# Side-chain changes in a minibinder against CoA transferase subunit A

The target is subunit A of a bacterial CoA transferase, or possibly one domain of it.

Target sequence: MIQAGSMGLPFLAVRGLLHSDILTYRPDLLVQENPFNPGERVVVAQPIRPDVAVFHALKADHWGNAITPGHRDDLMMARAARRVIVTAEEIVDGELSRRAVGDDTFLPALDVDVVAQVPLGAHPCGFGVVYDRDEDHCQEYLEAAKSADGFQRYLERYVYGVRDHAEYLERVDAAAREHRR

Starting binder sequence: RKFVVDSISTYVKDDGSIVLVFKDSNGNIVALLVIDPKTGRISKAYIADDDKEVNEDVYKLLR

In silico complex, binder last:
Amino acid sequence: MIQAGSMGLPFLAVRGLLHSDILTYRPDLLVQENPFNPGERVVVAQPIRPDVAVFHALKADHWGNAITPGHRDDLMMARAARRVIVTAEEIVDGELSRRAVGDDTFLPALDVDVVAQVPLGAHPCGFGVVYDRDEDHCQEYLEAAKSADGFQRYLERYVYGVRDHAEYLERVDAAAREHRR
Amino acid sequence: RKFVVDSISTYVKDDGSIVLVFKDSNGNIVALLVIDPKTGRISKAYIADDDKEVNEDVYKLLR
């Protein structure tokens, strides 16, 4: 186990890792010489620190608190990232509380930079208990991907041909109506 | 400072990249994400630090 930030070397070792520190066999580990016992080397774990992380949330408030479905990995990534964007199914008027999360994950406002409402933002994937995967859309994608021409038409319809998420959802809905015919 | 987004719009660059433009209620750009449509990964990102005017450097990400 790697013990980064021990009281003996916490701030010097951590500060030095961000710019110099790809290990040959373990890029997430660093080997450093112990400044108090020259010749001794210690292994220091380097956390992954993305420049921007984006999370999709069940709810957010206007201060930047958010509730994401699932486990604590989101909180660890949010604290590691330099900047954090949260897209949420719903932005509530009141302030969210850690006490109201149950089994979900609370991201405190301190860790969030940008909050946006994006209903069905995980589409075509399912999202928690809010909605299931869009099986018909996924099948449309798979059929389109069988050929270069088919995939290009899919991109024109759903990616290049839309200007915002609302227009994307309209095209998804139009395709669903055509399928039912 | 926390930015609350009013609108998100998309643009397609000449090279096929998708740009997501996040604007606040005043129309100021508060974030930009450049996405590779083949992989869905973020290739570039900008998030405003303060009340700086959106300038030519930010709009270069749209091209």

All structures and binding outcomes described here are computational predictions, and none comes from an experiment.

## The binder's N-terminal end and the loop around its residue 40

The K2M variant is a better predicted binder than the starting design. Lys2, in the loop leading into the binder's first strand, packs against the target's Trp63, Ala109 and Val112 and hydrogen bonds to the backbone of Ala109 and Val112. Met2 gives up those bonds, stays against Trp63, and reaches the target's Gly64, Asp113, Val114 and Val115, while the binder's Phe3 loses its packing on Val114. An uncharged, flexible side chain probably suits this largely nonpolar patch better than lysine does. The variant becomes the parent, the design on which further changes are made and against which they are judged.

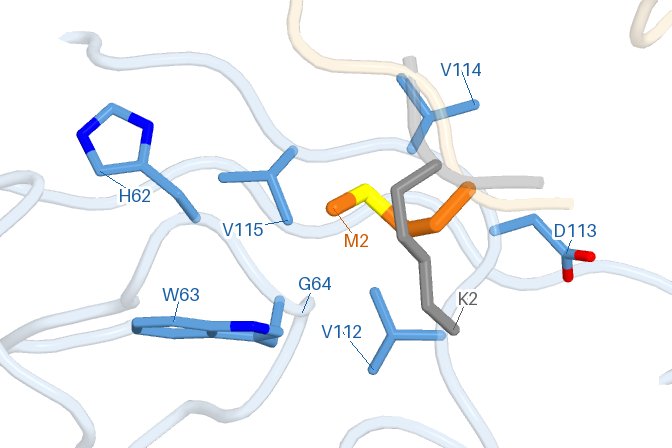
The K2M change, with the old side chain in gray, the new one in orange and target residues, including Trp63, Gly64 and Val112 to Val115, in blue. Here and below, any dashes link polar atoms that lie close in one sampled model; the text counts only contacts that most of the models share.

Next door, F3Y is predicted to be harmless but brings no gain. Residue 3 belongs to the binder's first strand and forms backbone-to-backbone hydrogen bonds with the target's Asp113 and Val115. Tyr3 keeps these bonds, although the binding pose shifts. Since the pairing runs through the main chain, an extra hydroxyl on the ring plausibly matters little. The parent retains Phe3.

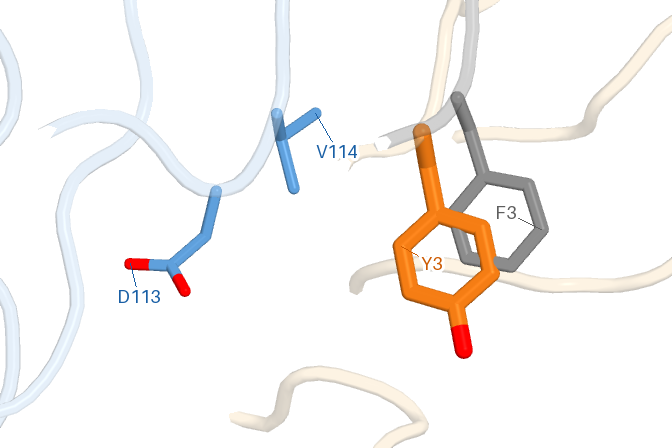
The F3Y change beside the target's Asp113 and Val114.

With R41G, predicted binding stays about where it was. Neither arginine nor glycine at this loop position makes steady contact with the target. The pose moves, but removing a long, positively charged side chain appears to cost the interface nothing. The change is not carried forward.

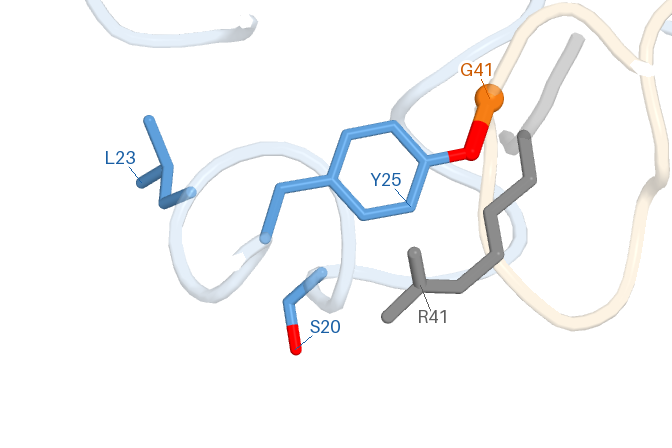
The R41G change, shown with the target's Ser20, Leu23 and Tyr25.

The calculation neither favors nor disfavors M2I. In a shifted pose, Ile2 covers the same target residues as Met2 and adds Val112. The binder's Phe3 regains its packing on the target's Val114, and its Val4 packs on the target's Val115. These additions yield no advantage, which suggests that the site accepts either a branched or an unbranched hydrophobic side chain. Met2 stays.

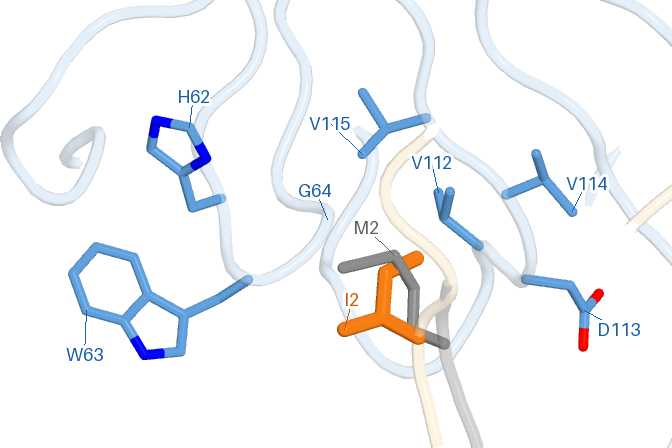
The M2I change among the target's Trp63, Gly64 and Val112 to Val115.

G40N gives a variant expected to bind about as well as the parent. The binder's Gly40, in a loop, only grazes the target's Val14, whereas Asn40 rests against the target's Met7 as the pose adjusts. A small polar side chain evidently fits here, but it may offer too little nonpolar surface to gain much from a methionine. Glycine is kept.

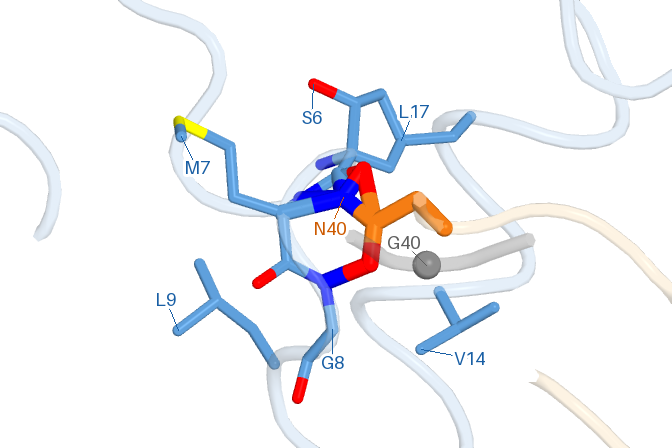
The G40N change near the target's Met7 and Val14.

## The binder's central strands and an adjoining loop

Reversing a charge with D14K leaves predicted binding essentially unchanged. This loop residue has no lasting contact with the target as either aspartate or lysine, so its charge probably has little to act on. Elsewhere, the binder's Ile47 loses its packing on the target's Val52 and its backbone hydrogen bond to the target's Arg83, an effect that the contacts at position 14 do not explain. The parent is unchanged.

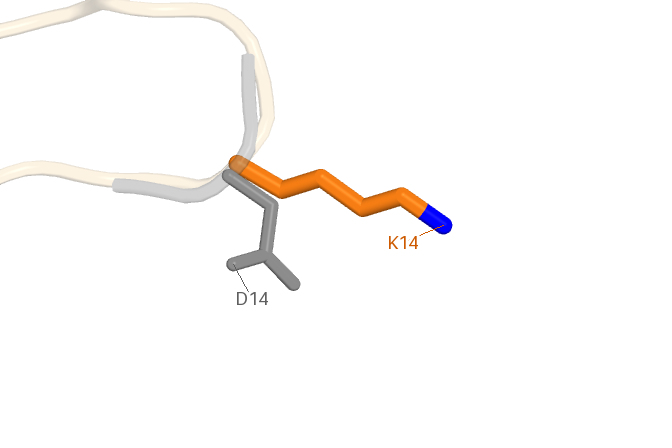
The D14K change, with the old binder laid onto the new pose and no target residue close enough to be drawn.

L20F is predicted to be harmless, though no improvement. Leu20, in the binder's second strand, lies against the target's Leu9 and Phe11, and the larger Phe20 lies against Pro10 and Phe11 instead. The pose shifts, separating the binder's Met2 from the target's Val114 and the binder's Pro37 from the target's Tyr160. The ring seems to trade one set of hydrophobic contacts for another of similar value, and Leu20 remains.

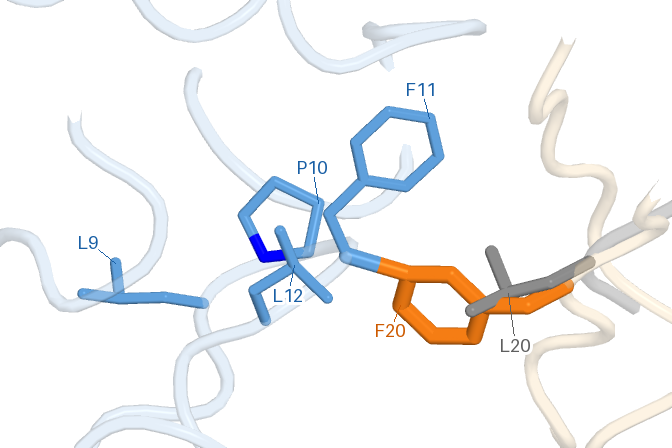
The L20F change beside the target's Leu9, Pro10 and Phe11.

The L33A variant is a poorer predicted binder than the parent. Leu33 extends from the binder's third strand to pack on the target's Ile85, while Ala33 makes no steady contact. The pose changes, and the binder's Ile47 also comes away from the target's Val52. The likely reason is that a methyl group is too short to reach this hydrophobic surface, which loosens the packing around it. The change is discarded.

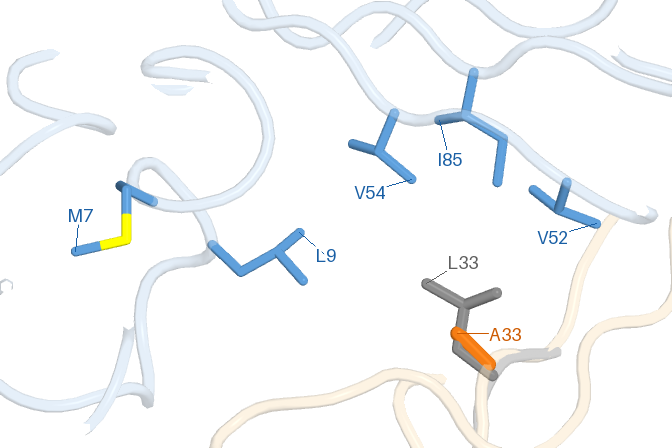
The L33A change facing the target's Val52, Val54 and Ile85.

## The surface around the target's Val159 and Tyr160

T10Q is favored by the calculation. Thr10, in the binder's first strand, packs on the target's Phe11 and Arg163 and hydrogen bonds to the backbone of Val162 and Arg163. Gln10 packs on the target's Pro10, Val162 and Arg163, and its side chain bonds to the backbone of Val159 and Val162. Both residues pair with Arg163 main chain to main chain. In the shifted pose, the binder's Lys38 also meets the target's Leu155. Glutamine's greater length probably lets its amide reach backbone groups at the end of the target's helix that threonine cannot. This variant is the new parent.

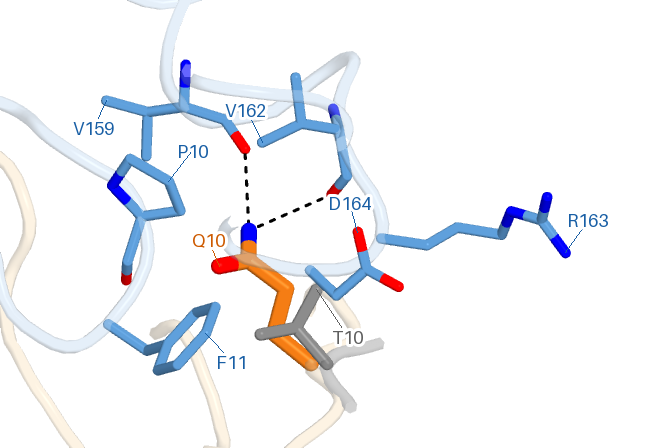
The T10Q change with the target's Pro10, Phe11, Val159, Val162 and Arg163.

A variant combining F3L, I18Y, L20F and A31L is expected to be a much weaker binder. Leu3 preserves the backbone pairing with the target's Asp113 and Val115 and adds packing on Val114. In the binder's second strand, Ile18 packs on the target's Val159 and Tyr160, whereas Tyr18 keeps only Val159 and hydrogen bonds to its backbone. Phe20 has no steady contact, losing the one Leu20 makes with the target's Phe11. In the third strand, Leu31 packs on the target's Ile85, which Ala31 only brushes.

The pose shifts, the binder's Leu33 loses Ile85, and Gln10 loses its bonds to the backbone of the target's Val159 and Val162. The larger side chains may crowd the interface, with Tyr18 and Leu31 displacing Gln10 and Leu33 from their partners. No single change can be blamed, however, and L20F alone is tolerated in the earlier parent. None of these changes is carried forward.

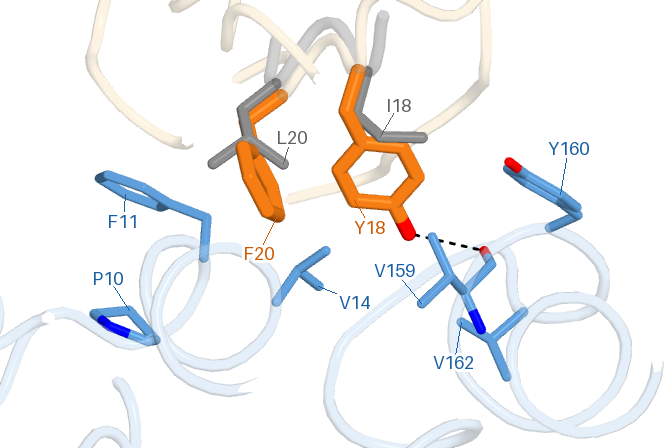
The I18Y and L20F changes near the target's Phe11, Val159 and Tyr160.

P37A makes no appreciable difference to predicted binding. Alanine at this loop position packs on the target's Tyr160, as proline does, although the binder's Lys38 loses touch with the target's Leu155. A small nonpolar side chain seems sufficient against the tyrosine ring, with no evident need for proline's rigidity. The parent keeps Pro37.

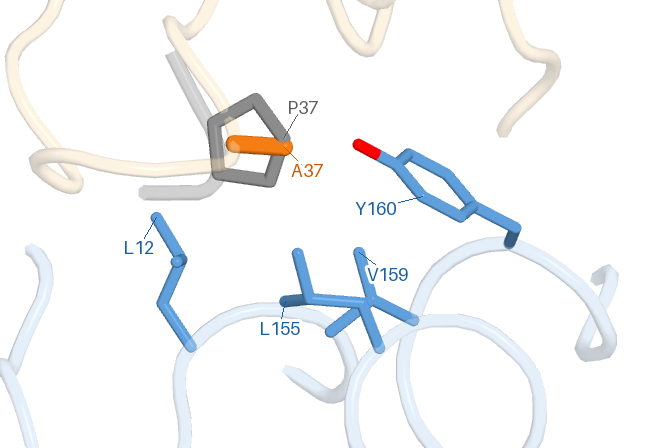
The P37A change next to the target's Leu155, Val159 and Tyr160.

## The binder's strands and outlying loop positions

Made together, F3Y, V4I, D51G and E53F are predicted to be helpful. Tyr3 maintains the backbone bonds to the target's Asp113 and Val115, and Ile4, like Val4, only skims the target's His62 and Val115. Loop positions 51 and 53 of the binder have no steady target contact before or after. As the pose shifts, the binder's Asp49 comes to pack on the target's Arg83, while its Met2 and Ile47 both leave the target's Val114.

These contacts do not readily explain the gain. Removing two negative charges near Asp49 might alter how that loop settles, but this is conjecture. F3Y alone is neutral in an earlier parent and the other changes are not tested singly, so the credit belongs to the set, which passes whole into the new parent.

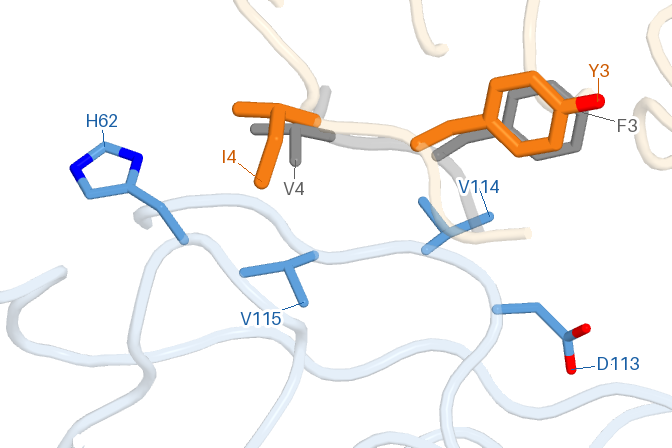
The F3Y and V4I changes alongside the target's His62 and Asp113 to Val115.

For K44D, the calculation shows no real preference. Residue 44 sits in the binder's fourth strand and makes no steady contact with the target whichever charge it carries. The pose shifts and the binder's Asp49 no longer packs on the target's Arg83, apparently at little cost. Lys44 is retained.

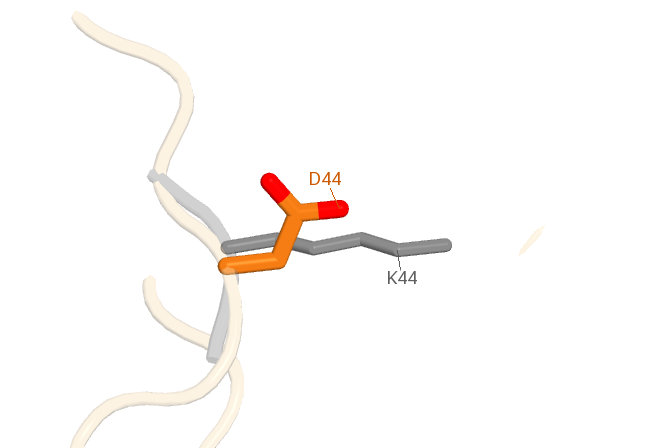
The K44D change, with no target residue near enough to be drawn.

M2K, which restores the starting residue, is predicted to be harmful. Met2 lies against the target's Trp63, Gly64, Asp113 and Val115, but Lys2 leaves them to pack on Ala109 and Val112 and hydrogen bond to their backbone. In the altered pose, the binder's Tyr3 and Ile47 reach the target's Val114, and its Asp49 exchanges packing on the target's Arg83 for a salt bridge. Meanwhile the binder's Leu33 loses the target's Ile85, and Ile47 loses its backbone bond to Arg83. Lysine thus trails methionine in two different backgrounds, which supports the inference that hydrophobic packing here is worth more than lysine's polar contacts. The parent keeps Met2.

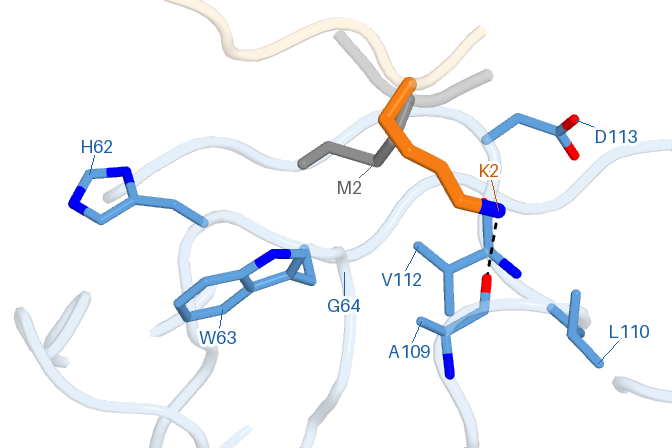
The M2K change with the target's Trp63, Gly64, Ala109, Val112 and Asp113.

The I18M variant is expected to bind about as strongly as the parent. Ile18 packs on the target's Val159 and Tyr160, while Met18 touches only Val159, and the binder's Asp49 also loses its packing on the target's Arg83. Methionine is nonpolar and similar in size to isoleucine, which may be why it is tolerated. The change is not adopted.

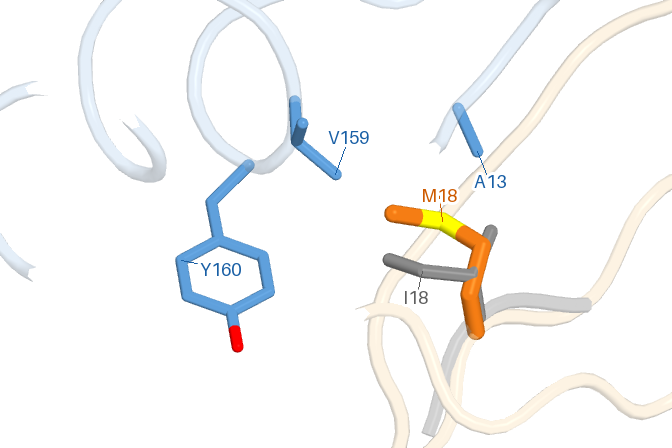
The I18M change beside the target's Ala13, Val159 and Tyr160.

## The interface as a whole

The best design carries K2M, F3Y, V4I, T10Q, D51G and E53F. It is a far better predicted binder than the starting design, and its interface is modelled with confidence.

Best design: RMYIVDSISQYVKDDGSIVLVFKDSNGNIVALLVIDPKTGRISKAYIADDGKFVNEDVYKLLR

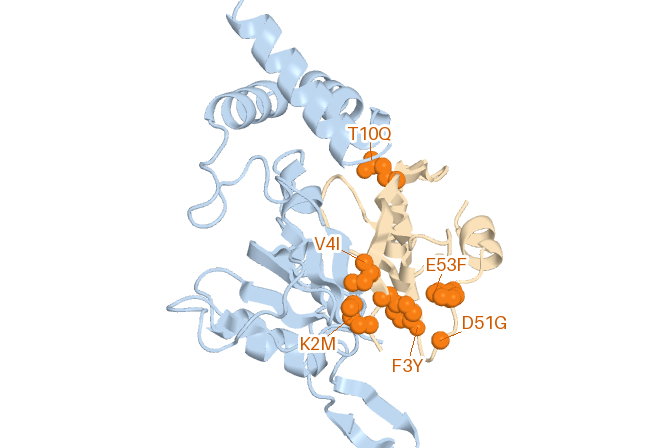
The whole final complex, with the target in pale blue, the binder in pale orange and the side chains that differ from the start as orange spheres.

The predictions favor a binder whose first strand pairs with the target's backbone, through residues 3 and 5 at the target's Asp113 and Val115 and through residue 10 at its Arg163. Position 3 accepts phenylalanine or tyrosine. Position 2 is best given a hydrophobic side chain, methionine or isoleucine, against the target's Trp63 and Gly64. At position 10, glutamine is preferred to threonine, probably because it is long enough to hydrogen bond to the target's backbone at Val159 as well as Val162.

The remaining contacts are mostly nonpolar. The binder's Leu33 covers the target's Ile85, and its Leu20 meets the target's Phe11. The binder's Val12, Ile18 and Pro37 gather around the target's Tyr160, with methionine tolerated at 18 and alanine at 37. The binder's Ala45 and Ile47 lie on the target's Val52, and its residues 47 to 49 hold the target's Arg83 through packing and backbone hydrogen bonds, though these positions are not themselves varied.

The calculations argue against lysine at binder position 2, against shortening Leu33 to alanine, and against the combination that enlarges residues 18, 20 and 31 alongside F3L. Charge changes at positions 14, 41 and 44, which make no steady contact with the target, offer little. Added contacts do not reliably improve predicted binding, so a new side chain is best judged by whether it also leaves the existing backbone bonds and hydrophobic packing in place.